# Fitting a nanobody to a zinc finger domain

How does a binder grip a surface where aromatic rings lie among lysines? Rings favor nonpolar cover, while the charged tips of lysines need water or polar partners. Our target, a CHC2 zinc finger domain-containing protein from Helicobacter pylori, poses this problem. All the structures and binding effects we discuss are computed, and none has been tested by experiment.

Here is the target: MIINFEGLKNIVSVVDVVEKYLDLHKCGANLKACCPFHDERSASFFISQEKNLFKCFGCGVSGDAFKFLQEFKKISFTEAIQEIASMYNYPLEYDNNEEKQEKKG

And here is the starting nanobody: QVQLQESGGGLVQAGGSLRLSCTASGRLFSDTIMGWFRQAPGKDREFVAAIFWIDGSADNAGSVKGRFTISRDNAKNTVYLQMNSLKPEDTAVYYCAADDFSSYDGGNLEAYWGQGTQVTVSS

Here is the predicted structure of the unmutated complex.
């Protein structure tokens, strides 16, 4: 089990993660894009910068940066943590039953 | 709690126009998104248009772009869907929906839905 996830969660920006994949546009103090989770080419995908969360109005998928990667890349929560940790050069720590590993960023 | 009431549906000839209205009772917050969905018989509900309450920025599904326009009236807590150049394939029950993102905490968030209004476009 990853034991220092909360530290990573506190520094991760959903905007930083999503903008690697989507073309984001300003919408007031927030951002919008075409939703990647359903076929409709419309700007129904919304990011609240203040809450650091996204939601697609069109299909209902919502969450934080880790959830975005899970849905976008079809990967597990643990895999999303590992990928985002690599993006931030964040060294993950594991409990006594798992050895700690650092991955190249 | 927000309650939504649609109006303006009906029967119209192809090429015609209708304006749907959706009035919210209750408080709308600045990060609320509102919009329209439609469901034809035997099909999944599909997104039609959305408007962000904070700044009125809006967008439409590609299938209705250029024909439908969503707008809002803040004073009346109302969103409108102006539907022009209607086609038989636009026939559906149209639902108003609102998402109050201000209450979202990363867990369970449900949109508020109206009861729907029937739009029938005859050829």
């Amino acid at each position: 089990m990853i034991i220092n996830f909360e530290g990573l969660k506190n520094i991760v920006s959903v905007v930083d993660v999503v903008e690697k994949y989507l073309d984001l546009h300003k919408c007031g103090a927030n951002l919008k894009a075409c939703c990647p989770f359903h076929d409709e080419r419309s700007a129904s995908f919304f990011i609240s910068q203040e809450k650091n969360l996204f939601k697609c109005f069109g299909c209902g998928v919502s969450g934080d940066a880790f959830k975005f990667l899970q849905e976008f890349k079809k990967i597990s929560f643990t895999e999303a943590i590992q990928e985002i940790a690599s993006m931030y050069n964040y060294p993950l720590e594991y409990d006594n039953n798992e050895e700690k590993q650092e991955k190249k960023g | 709690q927000v309650q939504l009431q649609e109006s303006g549906g009906g029967l119209v000839q192809a090429g015609g126009s209708l304006r749907l209205s959706c009035t919210a009772s209750g408080r709308l917050f600045s990060d609320t998104i509102m919009g329209w969905f439609r469901q034809a018989p035997g099909k999944d509900r599909e997104f039609v248009a959305a408007i962000f309450w904070i700044d009125g920025s809006a967008d439409n599904a590609g299938s209705v772009k250029g024909r439908f326009t969503i707008s809002r009236d803040n004073a009346k807590n109302t969103v409108y869907l102006q539907m022009n150049s209607l086609k038989p394939e636009d026939t559906a029950v149209y639902y108003c929906a609102a998402d109050d993102f201000s209450s979202y905490d990363g867990g369970n968030l449900e949109a508020y839905w109206g009861q729907g209004t029937q739009v029938t476009v005859s050829s």

Numbering runs sequentially along each chain, without an antibody scheme. At the outset, the binder's Ile33, Phe37, Phe47 and Ala50 gather around target Phe57, while its CDR3 loop lies across target Leu53 and Lys55. Each trial edits the parent, meaning the best design so far, and is judged against it.

## Trial 1: Ser102 to Asp

We change Ser102 to Asp in CDR3, and predicted binding is essentially unchanged. The serine's backbone hydrogen-bonds to target Lys51, whereas the aspartate finds no lasting partner. A nearby lysine does not guarantee a salt bridge. We keep the parent.

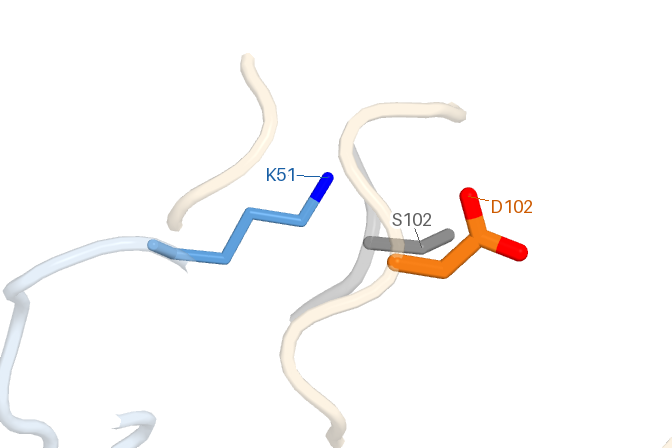
Ser102 to Asp beside target Lys51, with the old side chain in gray, the new one in orange and the target in blue. The close-ups each come from a single predicted structure, whose polar contacts are dashed; the description keeps to bonds found in a majority of the models.

## Trial 2: Asp55 to Trp and Asp99 to Gln

Together, Asp55 to Trp in CDR2 and Asp99 to Gln in CDR3 are predicted to impair binding severely. In the parent, Asp55 grazes target Cys27 and Gly28, while Asp99 lies against target Phe57 and forms a salt bridge with Lys55. Losing that charge pair could be costly, but the variant cannot be placed reliably, and either edit may be responsible.

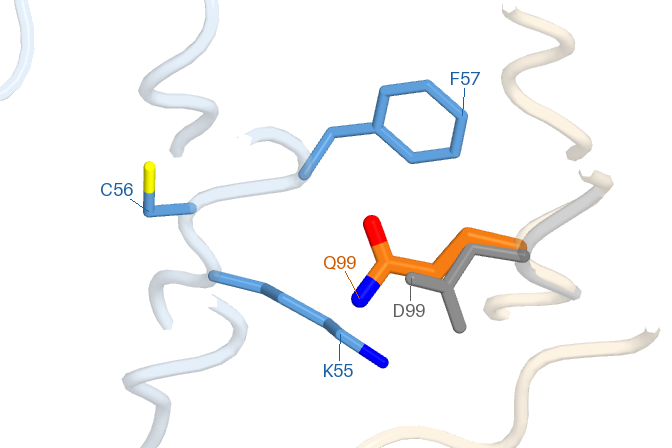
Asp99 to Gln near target Lys55, Cys56 and Phe57, with the variant laid onto the parent's pose.

## Trial 3: Asp31 to Glu and Ser57 to Gly

With Asp31 to Glu in CDR1 and Ser57 to Gly in CDR2, predicted binding is improved. Asp31 has no stable contact, but the longer glutamate reaches target Glu50 and Lys51. Position 57 remains at the margin.

The pose also shifts, bringing the binder's Phe47 and Ala50 onto target Phe46 and giving up contacts with target Ser42 and Gly58. Better cover for that ring may explain the gain, though we cannot divide the credit between the edits. Both go into the new parent.

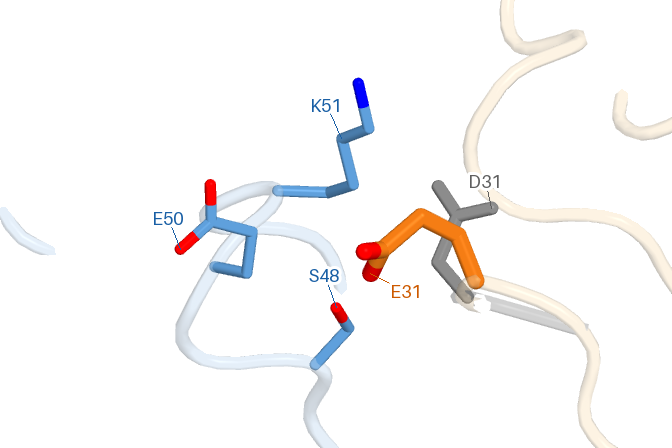
Asp31 to Glu near target Ser48, Glu50 and Lys51, with the old binder laid onto the new pose.

## Trial 4: Leu109 to Ile

Leu109 to Ile, in CDR3, is computed to be unfavorable. Leucine rests against target Lys55 and Ser62, and isoleucine holds neither. These side chains are isomers, so the difference presumably lies in shape: isoleucine branches at the beta carbon, next to the backbone. Leucine stays.

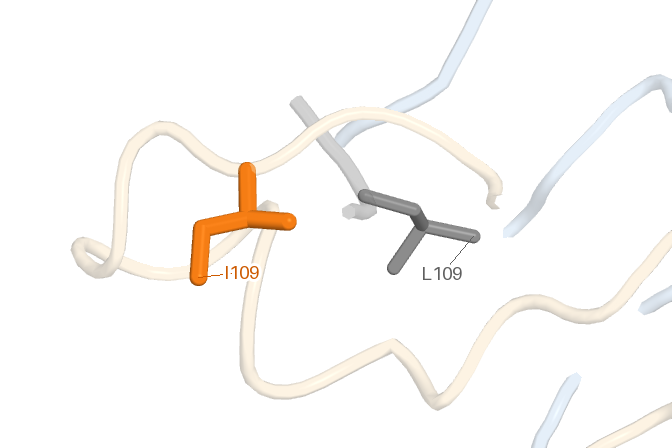
Leu109 to Ile, with the old binder laid onto the new pose and no target residue near enough to draw.

## Trial 5: Ser102 to Arg

Changing Ser102 to Arg in CDR3 is predicted to improve binding. Serine now only brushes target Lys51, while arginine packs against it despite their like charges. The binder's Glu31 also gains a salt bridge to that lysine. Longer reach and this neighboring charge pair plausibly outweigh the repulsion, where the short aspartate offered no gain. Arg102 joins the parent.

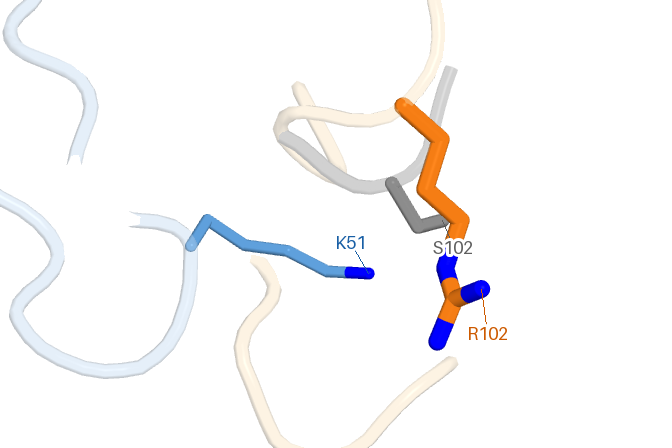
Ser102 to Arg beside target Lys51.

## Trial 6: Ala58 to Thr

After Ala58 to Thr in CDR2, predicted binding is sharply reduced. Alanine's backbone hydrogen-bonds to target Lys32; threonine loses that bond and scarcely meets the lysine. Its beta branch may disturb the local backbone geometry. We retain alanine.

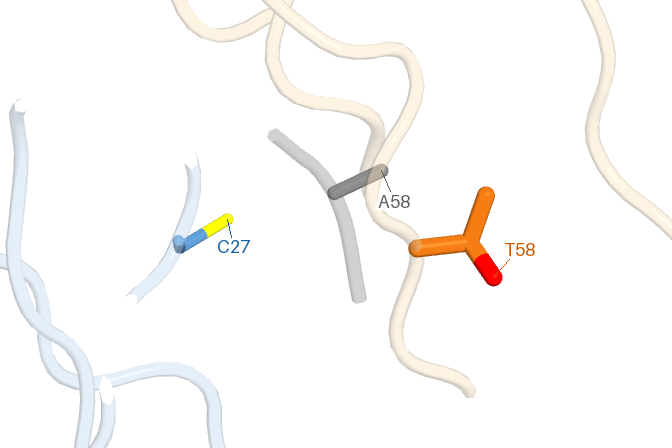
Ala58 to Thr near target Cys27.

## Trial 7: Asp59 to Thr

Asp59 to Thr, also in CDR2, is computed to be strongly unfavorable. Both residues pack against target Lys32 and Phe46, but only aspartate forms a salt bridge with the lysine. CDR3 also loses contacts with target Ser62 and Asp64. The charge seems to help seat the binder, and it stays.

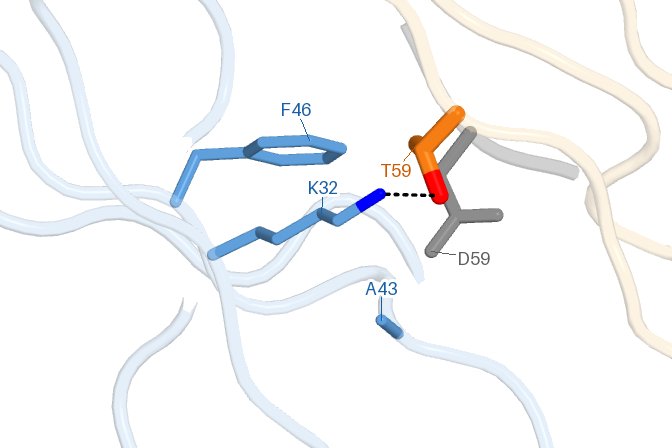
Asp59 to Thr among target Lys32, Ala43 and Phe46.

## Trial 8: Leu109 to Ile

On the parent carrying Arg102, Leu109 to Ile is predicted to impair binding greatly. Leucine here touches target Leu53 and Ser62, with a backbone hydrogen bond to the serine. Isoleucine preserves all this and adds packing and a backbone bond to target Lys55. These contacts do not explain the loss, and we keep leucine.

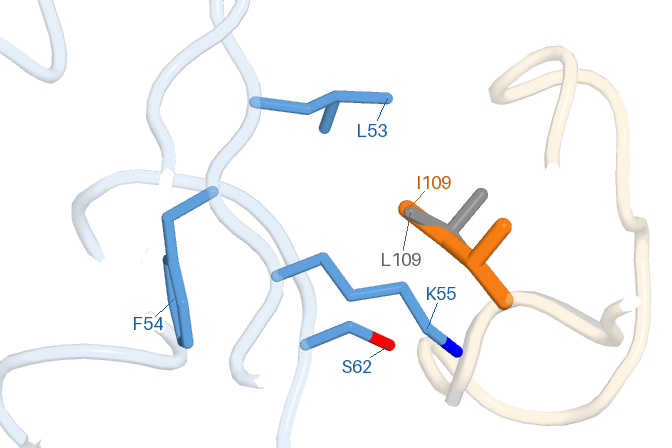
Leu109 to Ile beside target Leu53, Phe54, Lys55 and Ser62.

## Trial 9: Phe52 to Trp and Leu109 to Ile

Pairing Phe52 to Trp in CDR2 with Leu109 to Ile leaves predicted binding much reduced. Phenylalanine covers target Cys27, Asn30 and Phe46, and the larger ring extends to Ile47 and Ser48. Ile109 keeps leucine's contacts, but the binder's Ala58 loses its bond to target Lys32. Isoleucine alone is already costly, so tryptophan's share is uncertain.

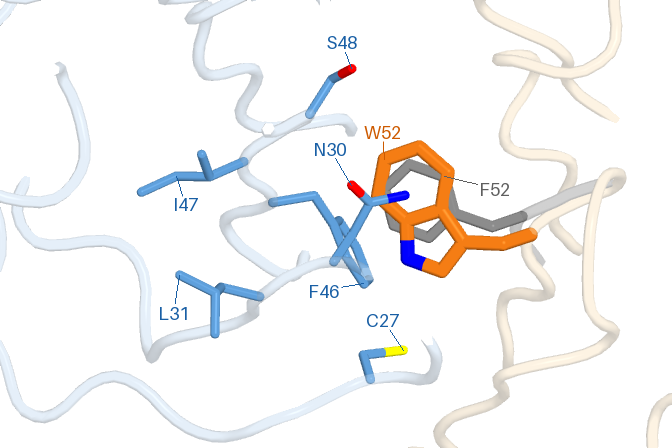
Phe52 to Trp beside target Cys27, Asn30, Leu31, Phe46, Ile47 and Ser48.

## Trial 10: Asp100 to Ser

Predicted binding is reduced when we change Asp100 to Ser in CDR3. Either side chain only skims target Lys51, yet the binder's Asn108 loses hydrogen bonds to target Ser62 and Lys67. The aspartate may act indirectly, by supporting the loop's shape, and we retain it.

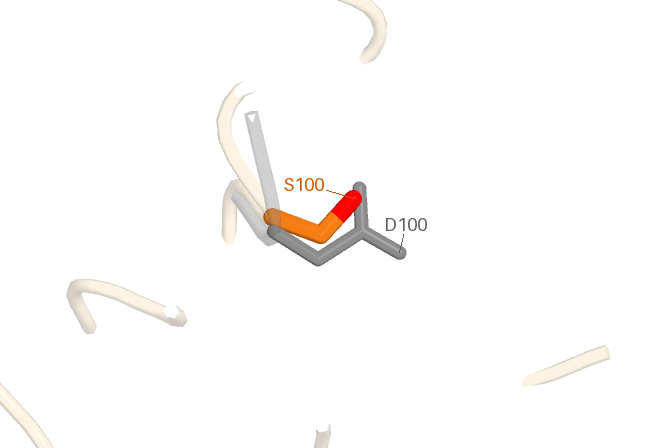
Asp100 to Ser, with no target residue close enough to show.

## Trial 11: Asp59 to Thr and Leu109 to Ile

The combination of Asp59 to Thr and Leu109 to Ile is computed to be highly unfavorable. Threonine offers target Lys32 a hydrogen bond in place of the salt bridge, and isoleucine loses leucine's hold on target Leu53 and Ser62. The binder's Glu31 also loses its bridge to target Lys51. Neither edit rescues the other.

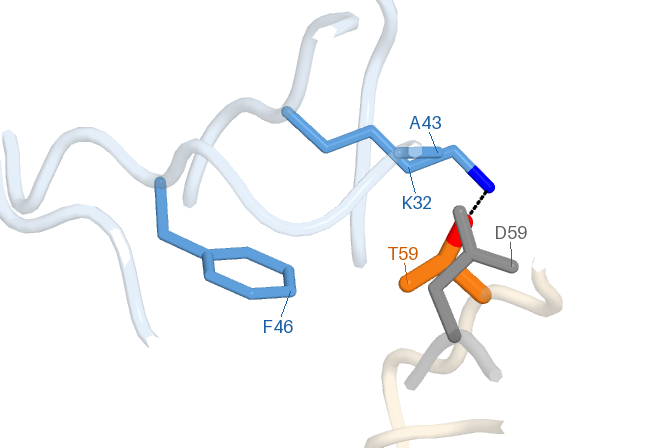
Asp59 to Thr near target Lys32, Ala43 and Phe46.

## Trial 12: Phe52 to Trp and Arg102 to Ser

Phe52 to Trp with Arg102 to Ser is predicted to impair binding markedly. Tryptophan again spreads to target Ile47 and Ser48, while serine gives up arginine's packing on target Lys51. The binder's Glu31 salt bridge and Ala58 backbone bond both disappear. Undoing the arginine probably contributes, and the parent stands.

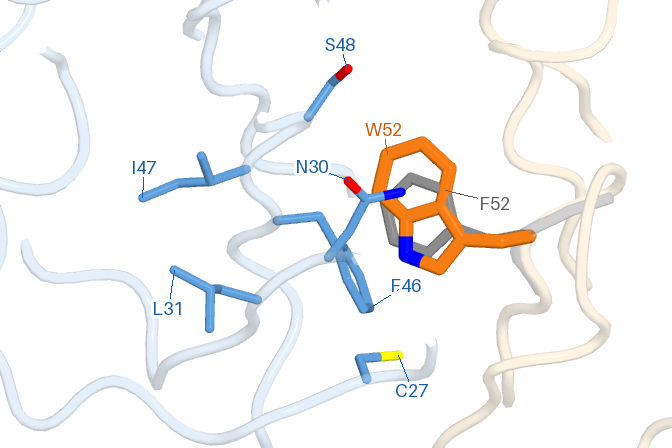
Phe52 to Trp against target Cys27, Asn30, Leu31, Phe46, Ile47 and Ser48.

## Trial 13: Phe52 to Trp and Ala58 to Thr

When Phe52 to Trp accompanies Ala58 to Thr, predicted binding is reduced. The ring makes the same wider contact, and position 58 loses its backbone bond to target Lys32. The drop is smaller than with threonine alone, so tryptophan may partly compensate, but neither edit is kept.

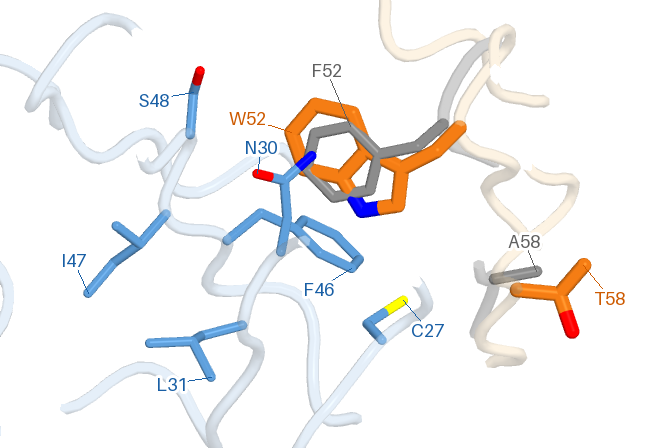
Phe52 to Trp and Ala58 to Thr, with target Cys27, Asn30, Leu31, Phe46, Ile47 and Ser48.

## Trial 14: Ala58 to Ile and Gly106 to Asn

Ala58 to Ile, joined by Gly106 to Asn in CDR3, is computed to be very unfavorable. The backbone bond to target Lys32 goes, as does glycine's faint contact with target Lys67, and neither replacement settles on the target. The binder's Asp59 now lies near the like charge of target Glu40. Beta branching is again a suspect, though losing glycine's flexibility could also matter.

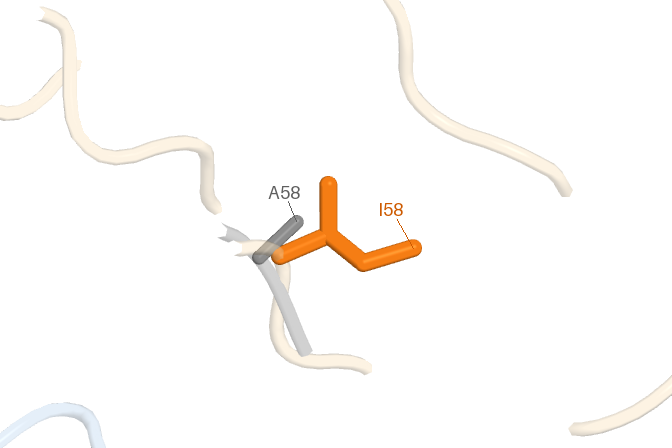
Ala58 to Ile, with the old binder laid onto the new pose and no target residue within drawing range.

## Trial 15: Ala58 to Trp

Ala58 to Trp leaves predicted binding about unchanged. The backbone bond to target Lys32 survives, although the binder's Glu31 loses its salt bridge. Tryptophan is large but unbranched at the beta carbon, which suggests that branching matters more than bulk here. With no gain, the parent stays.

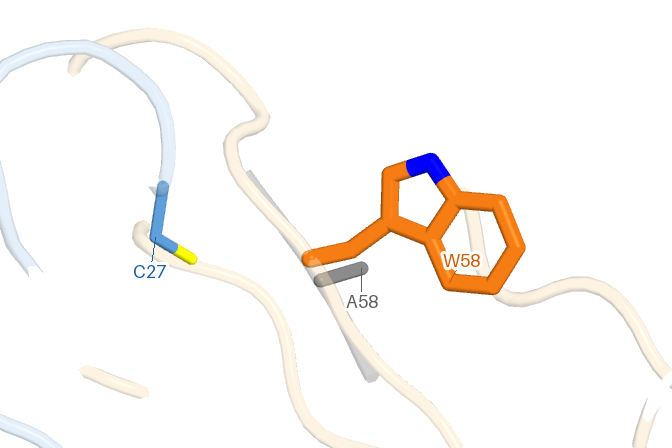
Ala58 to Trp near target Cys27.

## Trial 16: Ile33 to Tyr and Asp59 to Phe

Predicted binding is greatly reduced by Ile33 to Tyr in CDR1 together with Asp59 to Phe. The parent's Ile33 fits against target Phe46 and Phe57, and its Asp59 pairs with target Lys32. Crowding and the missing charge are both plausible causes, but the variant yields no trustworthy pose to examine.

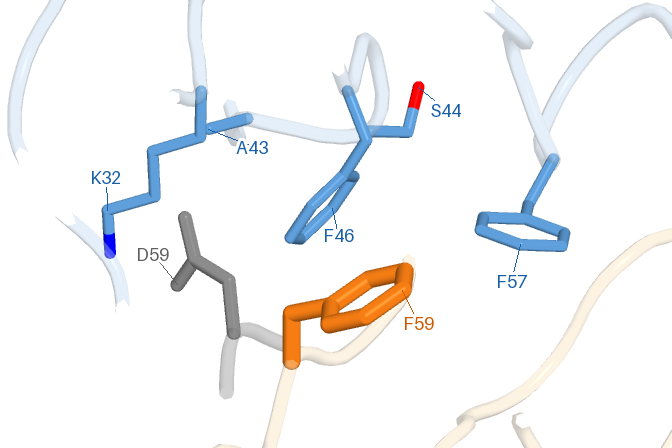
Asp59 to Phe with target Lys32, Ala43, Ser44, Phe46 and Phe57.

## What this target asks of a binder

The best design comes from trial 5 and carries Asp31 to Glu, Ser57 to Gly and Ser102 to Arg. Its predicted binding is greatly improved over the start, with moderate confidence in the modeled interface.

Its sequence is: QVQLQESGGGLVQAGGSLRLSCTASGRLFSETIMGWFRQAPGKDREFVAAIFWIDGGADNAGSVKGRFTISRDNAKNTVYLQMNSLKPEDTAVYYCAADDFRSYDGGNLEAYWGQGTQVTVSS

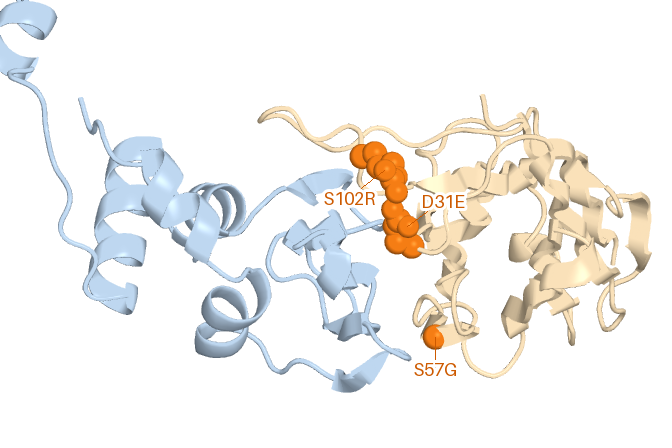
The final complex, with the target in pale blue, the binder in pale orange and the changed side chains as orange spheres.

The predictions favor a nonpolar center, with the binder's Ile33, Phe37, Phe47, Ala50 and Phe52 covering target Phe46 and Phe57, and its Phe101, Tyr104 and Leu109 covering target Leu53. Around it, they favor acids that reach the target's lysines: Asp59 for Lys32, Asp99 for Lys55 and Glu31 for Lys51. Asp59 has the most direct support, while the Glu31 bridge appears dispensable in one variant.

On the binder, they also favor a long arginine at 102, aspartate at 100 and a backbone at 58 that can bond to target Lys32. They argue against beta-branched side chains at 58 and 109, against neutralizing Asp59, and against choosing an edit simply because it touches more of the target.